Nanobody edits against a Salmonella GrlR family protein

The target is a GrlR family regulatory protein from Salmonella enterica: MKDGIYTVVFKSNLQSVGEGIVVVNRGMIHGADIAFTIRGKITHPVMELDVHYYNQDIPSVLGMKEDYSLEMHCREREEGHYHFYGHVKGEPSLKLDAYAVYINSILK

The starting nanobody binder, numbered sequentially like the target: QVQLVESGGGLVQPGGRLRLSCAASGFTGTPLLTQWYRQSPGTERELVAAILKNGGMTDYGDSVKGRFTISRDNAKTTVYLEMNSLKPEDTATYYCSAGLDYREYWGRGTQVTVSS

Predicted complex (target, then binder):
């Protein structure tokens, strides 16, 4: 996954759809939306992403009331278009899909 | 009030084609994600196709890739599913879903039957 700024649209199996921004830089992913931050190291075949729920006024997309980790796979659908899919670590029934689209480079 | 209405289903012979429409009304903006799902009796609901608001990124279920095309009307909030080379295993109720502002909405479905 190339370094850059990405828009993300994400959907849970709990009927919730949202959007956010992530930045990929030197194998690290950092991101946020209006309720969560996400941080992790991009690893293959599975990565672990830490989610911090900072705005409790927004309902959780996965029904979680505290911070959690995601176990996610990533596949490239075409250049600059990625599909992330996985679940909450320890809760495989809580599933998340996310679609990331490259929108800009990062400054060096 | 938000509403999704599917249309275009019907009975068709194997190898035929259909175009399904998902007409959206009452949304405050273009949905972030619009999807087609299908379900046959006794089976789990299956993702058929997805289209994103923000880049024309599309995705398809493996069983329909290359035969089905999802698209959006540039001037309207209508999403289409063009179905070609239809097979008996494509027989199902097809549902449209659309999501915006941490909510997901569903249509009532349209029946597609592929039979001789």
């Amino acid at each position: 996954m190339k370094d850059g700024i990405y828009t993300v649209v994400f959907k849970s199996n709990l009927q919730s759809v949202g959007e956010g921004i992530v930045v990929v830089n030197r194998g690290m992913i950092h991101g946020a939306d209006i309720a969560f931050t996400i941080r992790g190291k991009i690893t293959h075949p599975v990565m672990e992403l830490d989610v911090h729920y900072y705005n409790q006024d927004i309902p959780s997309v996965l029904g979680m009331k505290e911070d959690y980790s995601l176990e996610m796979h990533c596949r490239e659908r075409e250049e600059g278009h990625y599909h992330f899919y996985g679940h909450v670590k320890g809760e495989p029934s809580l599933k998340l899909d996310a679609y990331a689209v490259y929108i800009n480079s990062i400054l060096k | 009030q938000v509403q999704l209405v599917e249309s275009g289903g019907g009975l068709v012979q194997p190898g035929g084609r259909l175009r399904l429409s998902c007409a959206a009304s009452g949304f405050t903006g273009t949905p972030l994600l619009t999807q087609w799902y299908r379900q046959s009796p006794g089976t789990e609901r299956e993702l058929v196709a997805a289209i994103l608001k923000n880049g024309g990124m599309t995705d398809y279920g493996d069983s329909v890739k290359g035969r089905f095309t999802i698209s959006r009307d540039n001037a309207k909030t209508t999403v289409y599913l063009e179905m070609n080379s239809l097979k008996p295993e494509d027989t199902a109720t097809y549902y449209c879903s659309a999501g915006l502002d941490y909510r997901e909405y569903w249509g009532r479905g349209t029946q597609v039957t592929v039979s001789s």

All structures and outcomes here are computed predictions, untested by experiment.

What does A50→S/M57→Y do in the starting binder's CDR2?

Prediction: The modelled interface improves, and this mutant becomes the current lead. Position 50 only grazes target Y99 either way. Y57 keeps methionine's contacts with target H81, Y99 and V101 and trades R77 for Y82. A broad ring plausibly suits this largely aromatic patch, though the edits are not tested separately.

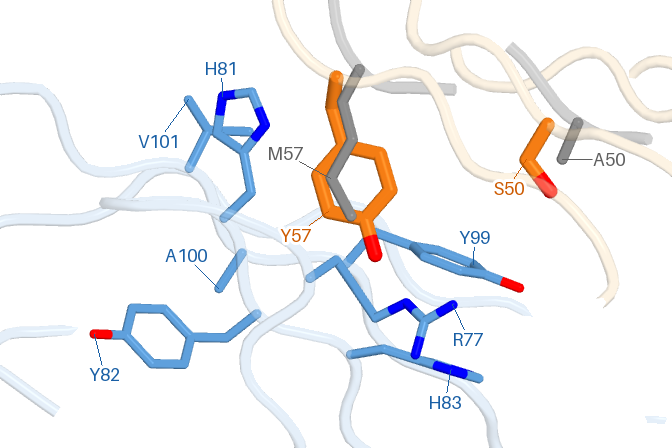
A50→S/M57→Y near target H81, Y82, Y99 and V101, with old side chains gray, new ones orange and target residues blue. In every panel, a dashed line is a polar contact in that particular model; only those that persist from model to model count as bonds in the text.

How does the current lead respond to Q35→E/L52→M, in CDR1 and CDR2?

Prediction: Binding is expected to weaken sharply. E35 forms a salt bridge with target K11 in place of glutamine's hydrogen bonds to K11 and Y99. Binder positions 52 and 32 both lose target V9. The new charge pair may not repay the lost hydrogen bonds and hydrophobic contact.

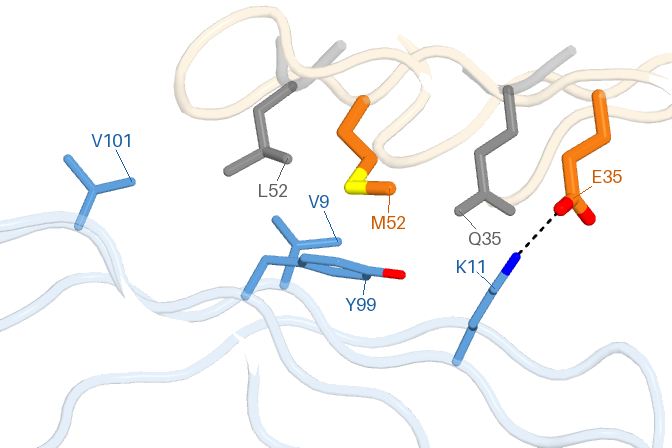
Q35→E/L52→M near target V9, K11 and Y99.

What follows from Y57→V/G99→I, in CDR2 and CDR3?

Prediction: The modelled interface deteriorates severely, with no reliable placement of the binder. Valine removes the ring lying against target H81 and Y99, while isoleucine adds bulk where glycine skims target V17. Either could be responsible.

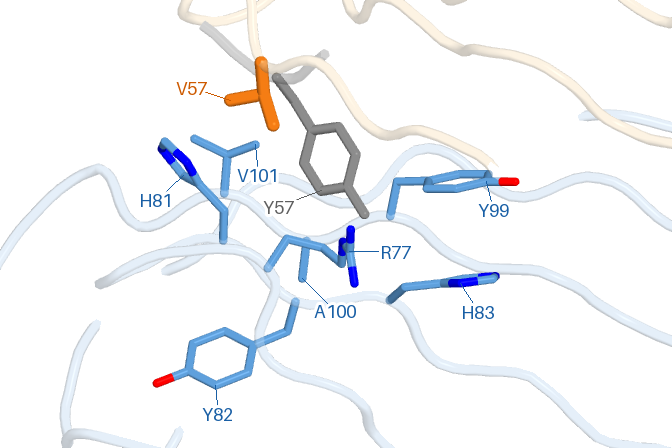
Y57→V near target H81, Y82, Y99 and V101.

How does D59→E/G99→M, in the same two loops, compare?

Prediction: This mutant is predicted to weaken binding. E59 keeps the salt bridge to target R77 and adds a hydrogen bond to H83. M99 reaches target K11 and V17, but binder L33 loses K11 and binder L32 loses V17 and G18, suggesting that methionine displaces its neighbours.

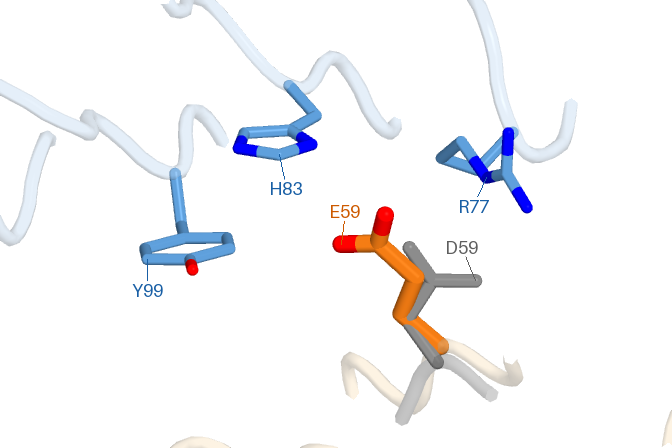
D59→E near target R77, H83 and Y99.

What is the effect of Y57→N alone?

Prediction: The modelled interface deteriorates. Asparagine hydrogen-bonds to target H81 but gives up Y82, Y99 and V101. Broad coverage of this patch appears to matter more than the polar bond.

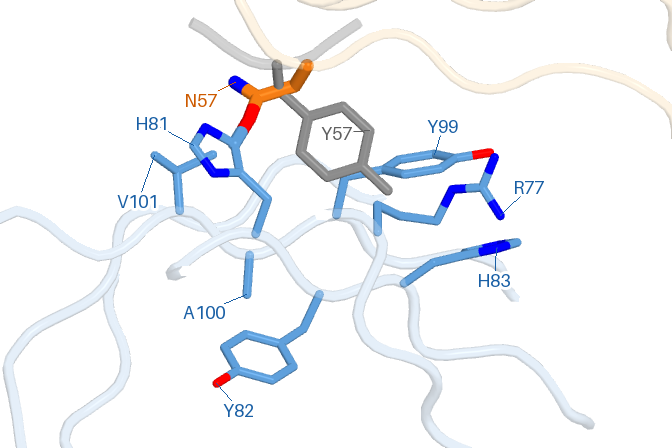
Y57→N near target H81, Y82, Y99 and V101.

What happens with E104→N in CDR3?

Prediction: Expected binding is essentially unchanged, and the current lead stays. The salt bridge to target K11 goes, but the backbone bond to Q15 survives. N104 touches target V17, and both it and binder W106 gain hydrogen bonds to Q15, which may compensate.

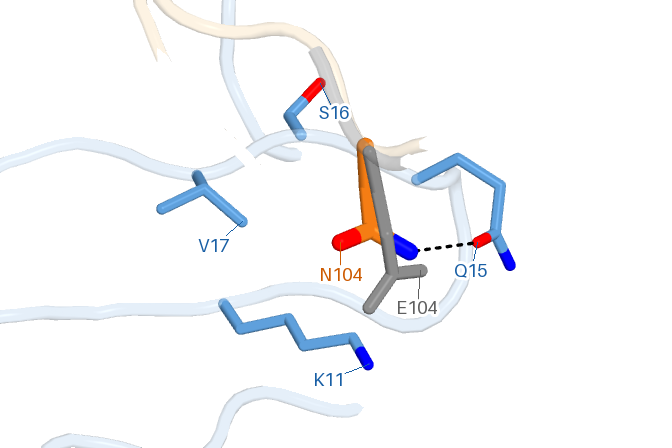
E104→N near target K11, Q15 and V17.

What does L33→F do in CDR1?

Prediction: The modelled interface holds about level, so the edit is not kept. Phenylalanine retains target K11 and exchanges Y99 for V9 and V17, while binder L52 loses V9. Hydrophobic contact seems to be redistributed with no net benefit.

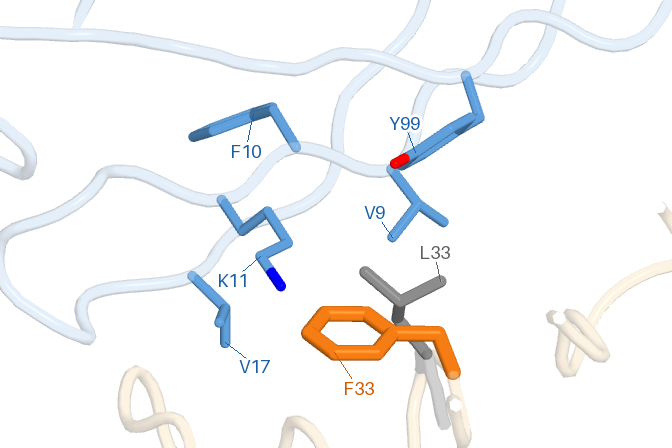
L33→F near target V9, K11, V17 and Y99.

And what of L33→F/S97→E, which also alters the base of CDR3?

Prediction: The pair is predicted to weaken binding. Since L33→F alone is neutral, S97→E is the likely cause. Serine hardly reaches target K11; glutamate forms a salt bridge with it, but binder Q35 loses its hydrogen bond there. The acid may disrupt a lysine that already has suitable partners.

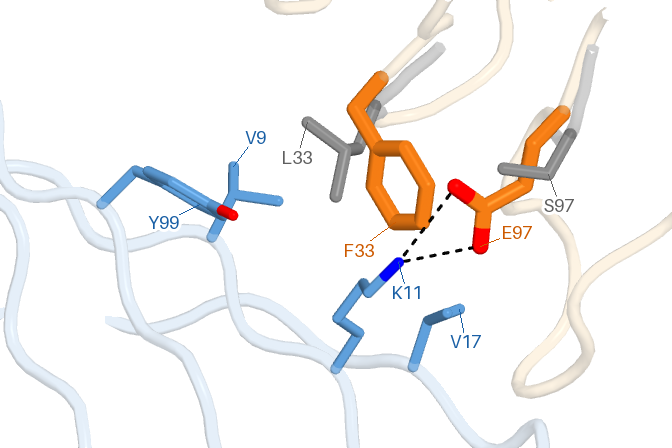
L33→F/S97→E near target V9, K11 and V17.

How does L33→I/Y102→R, in CDR1 and CDR3, fare?

Prediction: Binding is expected to strengthen, making this mutant the current lead. I33 keeps target Y99 and swaps K11 for V9. R102 sheds tyrosine's contacts with target residues including D33, I34, I58 and V61, keeps the backbone bond to V17, and hydrogen-bonds to the backbone of P59. These contacts do not readily explain the gain, and neither edit is isolated.

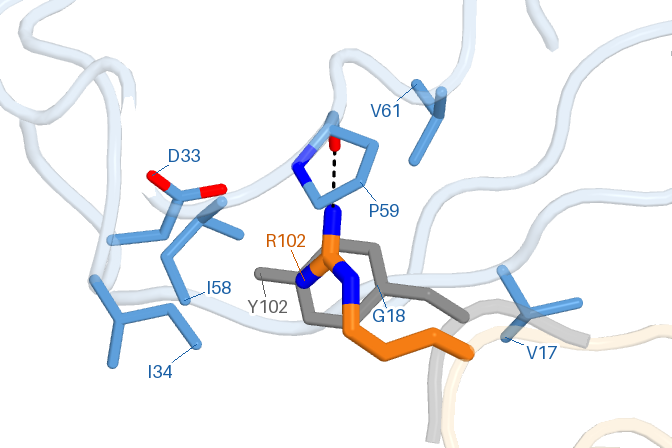
Y102→R near target V17, I34, I58, P59 and V61.

What comes of L32→N/Y57→Q, in CDR1 and CDR2?

Prediction: The modelled interface deteriorates badly, leaving the binder's position uncertain. L32 normally rests against target V9 and E19, and Y57 against H81, Y99 and V101. Polar amides probably replace these nonpolar surfaces poorly.

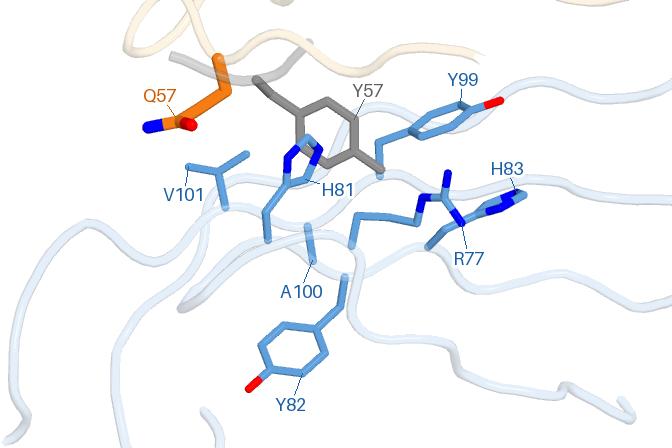
Y57→Q near target H81, Y99 and V101.

What about L32→F/N54→D, again in CDR1 and CDR2?

Prediction: Weaker binding is expected. F32 touches the same target residues as leucine, and position 54 still only brushes target T7. Binder K65 now approaches the like-charged target R77. The contacts explain little, although an acid at 54 might be repelled by target E19.

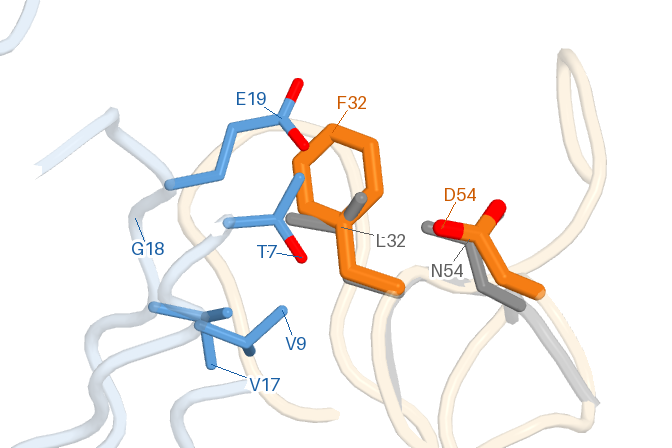
L32→F/N54→D near target T7, V9 and E19.

What does N54→R do by itself?

Prediction: The modelled interface improves, and the mutant takes over as the current lead. Where asparagine scarcely meets target T7, the long, positive arginine reaches E19 and forms a salt bridge, the likely source of the gain. The backbone bond to target H81 also shifts from binder G56 to G55.

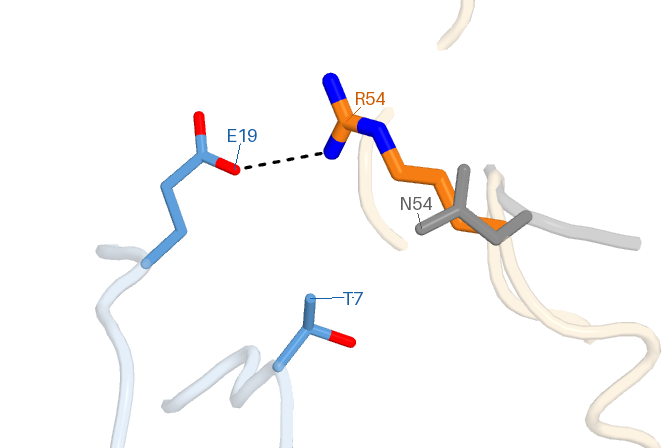
N54→R near target T7 and E19.

How does G99→Y affect CDR3?

Prediction: It is predicted to weaken binding greatly. The new tyrosine touches target V17 and hydrogen-bonds to its backbone, but binder R102 and E104 lose their backbone bonds to target V17 and Q15. The ring apparently pushes the loop off this strand.

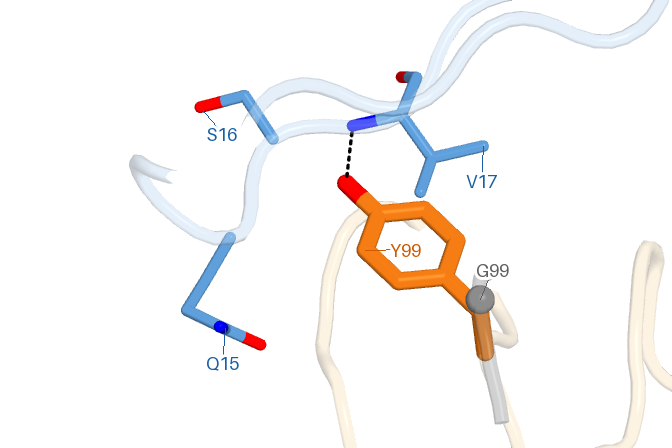
G99→Y near target Q15, S16 and V17.

What results from L32→P/G55→D, in CDR1 and CDR2?

Prediction: The modelled interface deteriorates markedly. P32 retains target V9 and E19, and D55 hydrogen-bonds to target H81 in place of glycine's backbone bond. However, binder L52 and Y57 both leave target Y99, and Y57 also loses V101. Either edit could distort the loops by restricting the backbone.

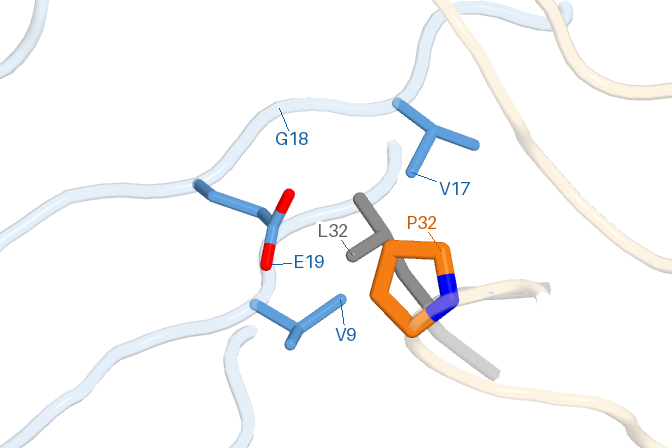
L32→P near target V9, V17, G18 and E19.

What happens with D59→Y in CDR2?

Prediction: Expected binding weakens steeply. Tyrosine lies against target R77, H81 and Y99 but cannot form the salt bridge to R77. Binder Y57 loses target Y99 and binder G55 loses H81, so the ring may also crowd the loop. A new salt bridge from binder D62 to target R75 does not make up for this.

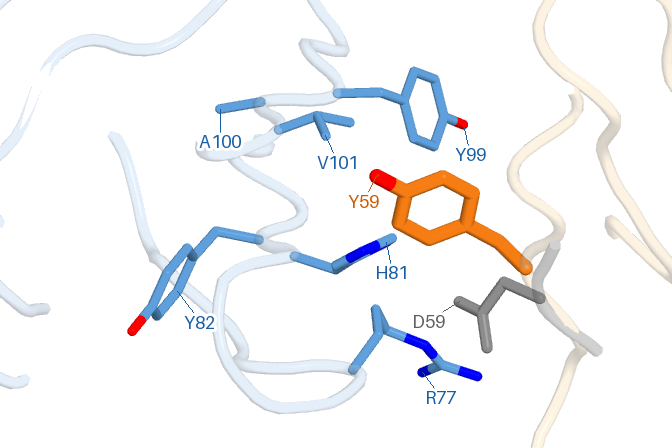
D59→Y near target R77, H81 and Y99.

Where does I33→M/G99→A, in CDR1 and CDR3, leave the design?

Prediction: The modelled interface deteriorates. M33 adds target K11 to its contacts with V9 and Y99, and A99 settles against target V17. No lost contact explains the result, though it fits a preference for glycine at binder position 99.

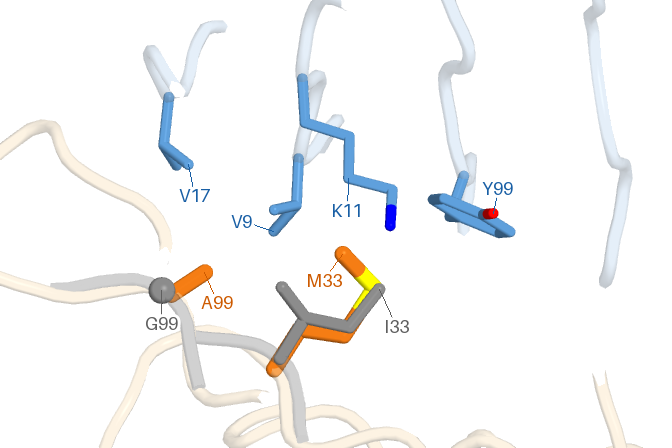
I33→M/G99→A near target V9, K11, V17 and Y99.

What does G55→E/G56→N do to CDR2?

Prediction: The edits are predicted to weaken binding. E55 reaches target V101 and I103 but drops the backbone bond to H81, and N56 finds no stable partner. Binder Y57 again loses target Y99. The glycines may allow a turn that positions this ring.

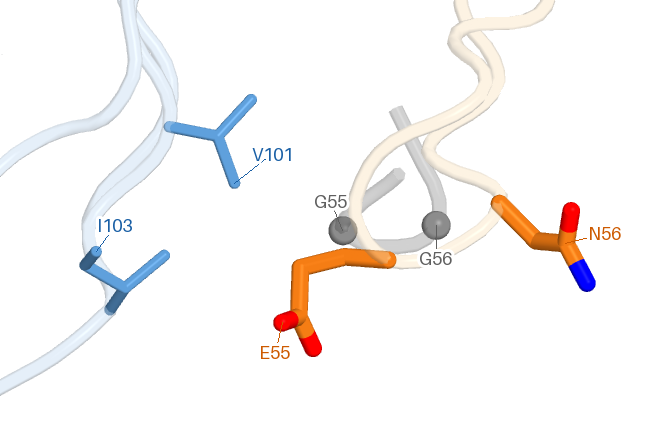
G55→E/G56→N near target V101 and I103.

How does D59→I/R102→S, in CDR2 and CDR3, perform?

Prediction: A large deterioration appears in the modelled interface. I59 touches target R77 and Y99 without the salt bridge, and S102 keeps the backbone bond to target V17 but loses P59. Binder L32 and L52 also slip off target V9 and Y99, respectively. The edits cannot be separated, but the result agrees with position 59 favoring an acid.

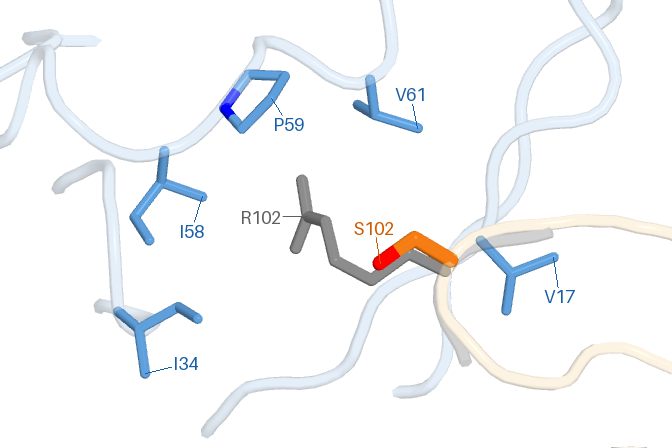
R102→S near target V17, P59 and V61.

What is the effect of G99→M alone in CDR3?

Prediction: Binding is expected to weaken substantially. Methionine gains contact with target K11 and V17 with no evident loss elsewhere, so the contacts do not account for it. Every mutant replacing this glycine fares worse, suggesting that the loop needs its small size or backbone freedom.

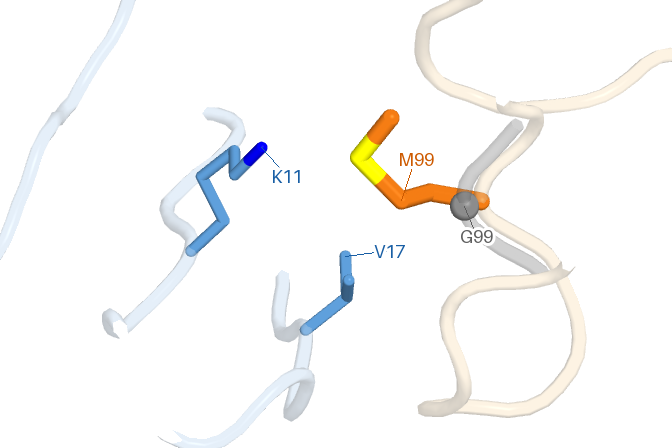
G99→M near target K11 and V17.

The best design carries L33→I/A50→S/N54→R/M57→Y/Y102→R, and its confidently modelled interface is predicted to bind far more strongly than the starting one.

Its sequence is: QVQLVESGGGLVQPGGRLRLSCAASGFTGTPLITQWYRQSPGTERELVASILKRGGYTDYGDSVKGRFTISRDNAKTTVYLEMNSLKPEDTATYYCSAGLDRREYWGRGTQVTVSS

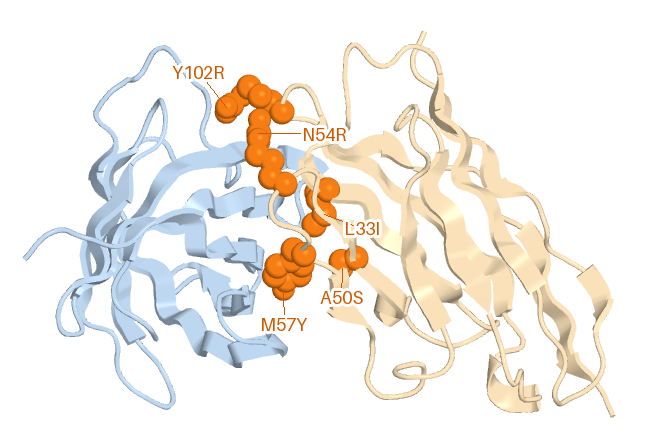
The whole final complex, with the target pale blue, the binder pale orange and side chains that differ from the start as orange spheres.

For this target, the predictions favor hydrophobic side chains at binder positions 32, 33 and 52, covering target V9 and Y99, and a tyrosine at 57 spanning target H81, Y99 and V101. They favor complementary charges beside that surface, with binder R54 meeting target E19 and binder D59 meeting target R77. Target K11 is well served by hydrogen bonds from binder Q35 and Y37, while its salt bridge to binder E104 appears replaceable. CDR3 does best with glycine at 99 and with the backbones of R102 and E104 bonded to target V17 and Q15.

The predictions argue against any side chain at binder position 99, a small polar residue at 57 or loss of the acid at 59. Less directly, they discourage extra acids around target K11 and replacing the binder's glycines at 55 and 56. Across these mutants, a new contact often fails to help when it comes at the cost of established ones.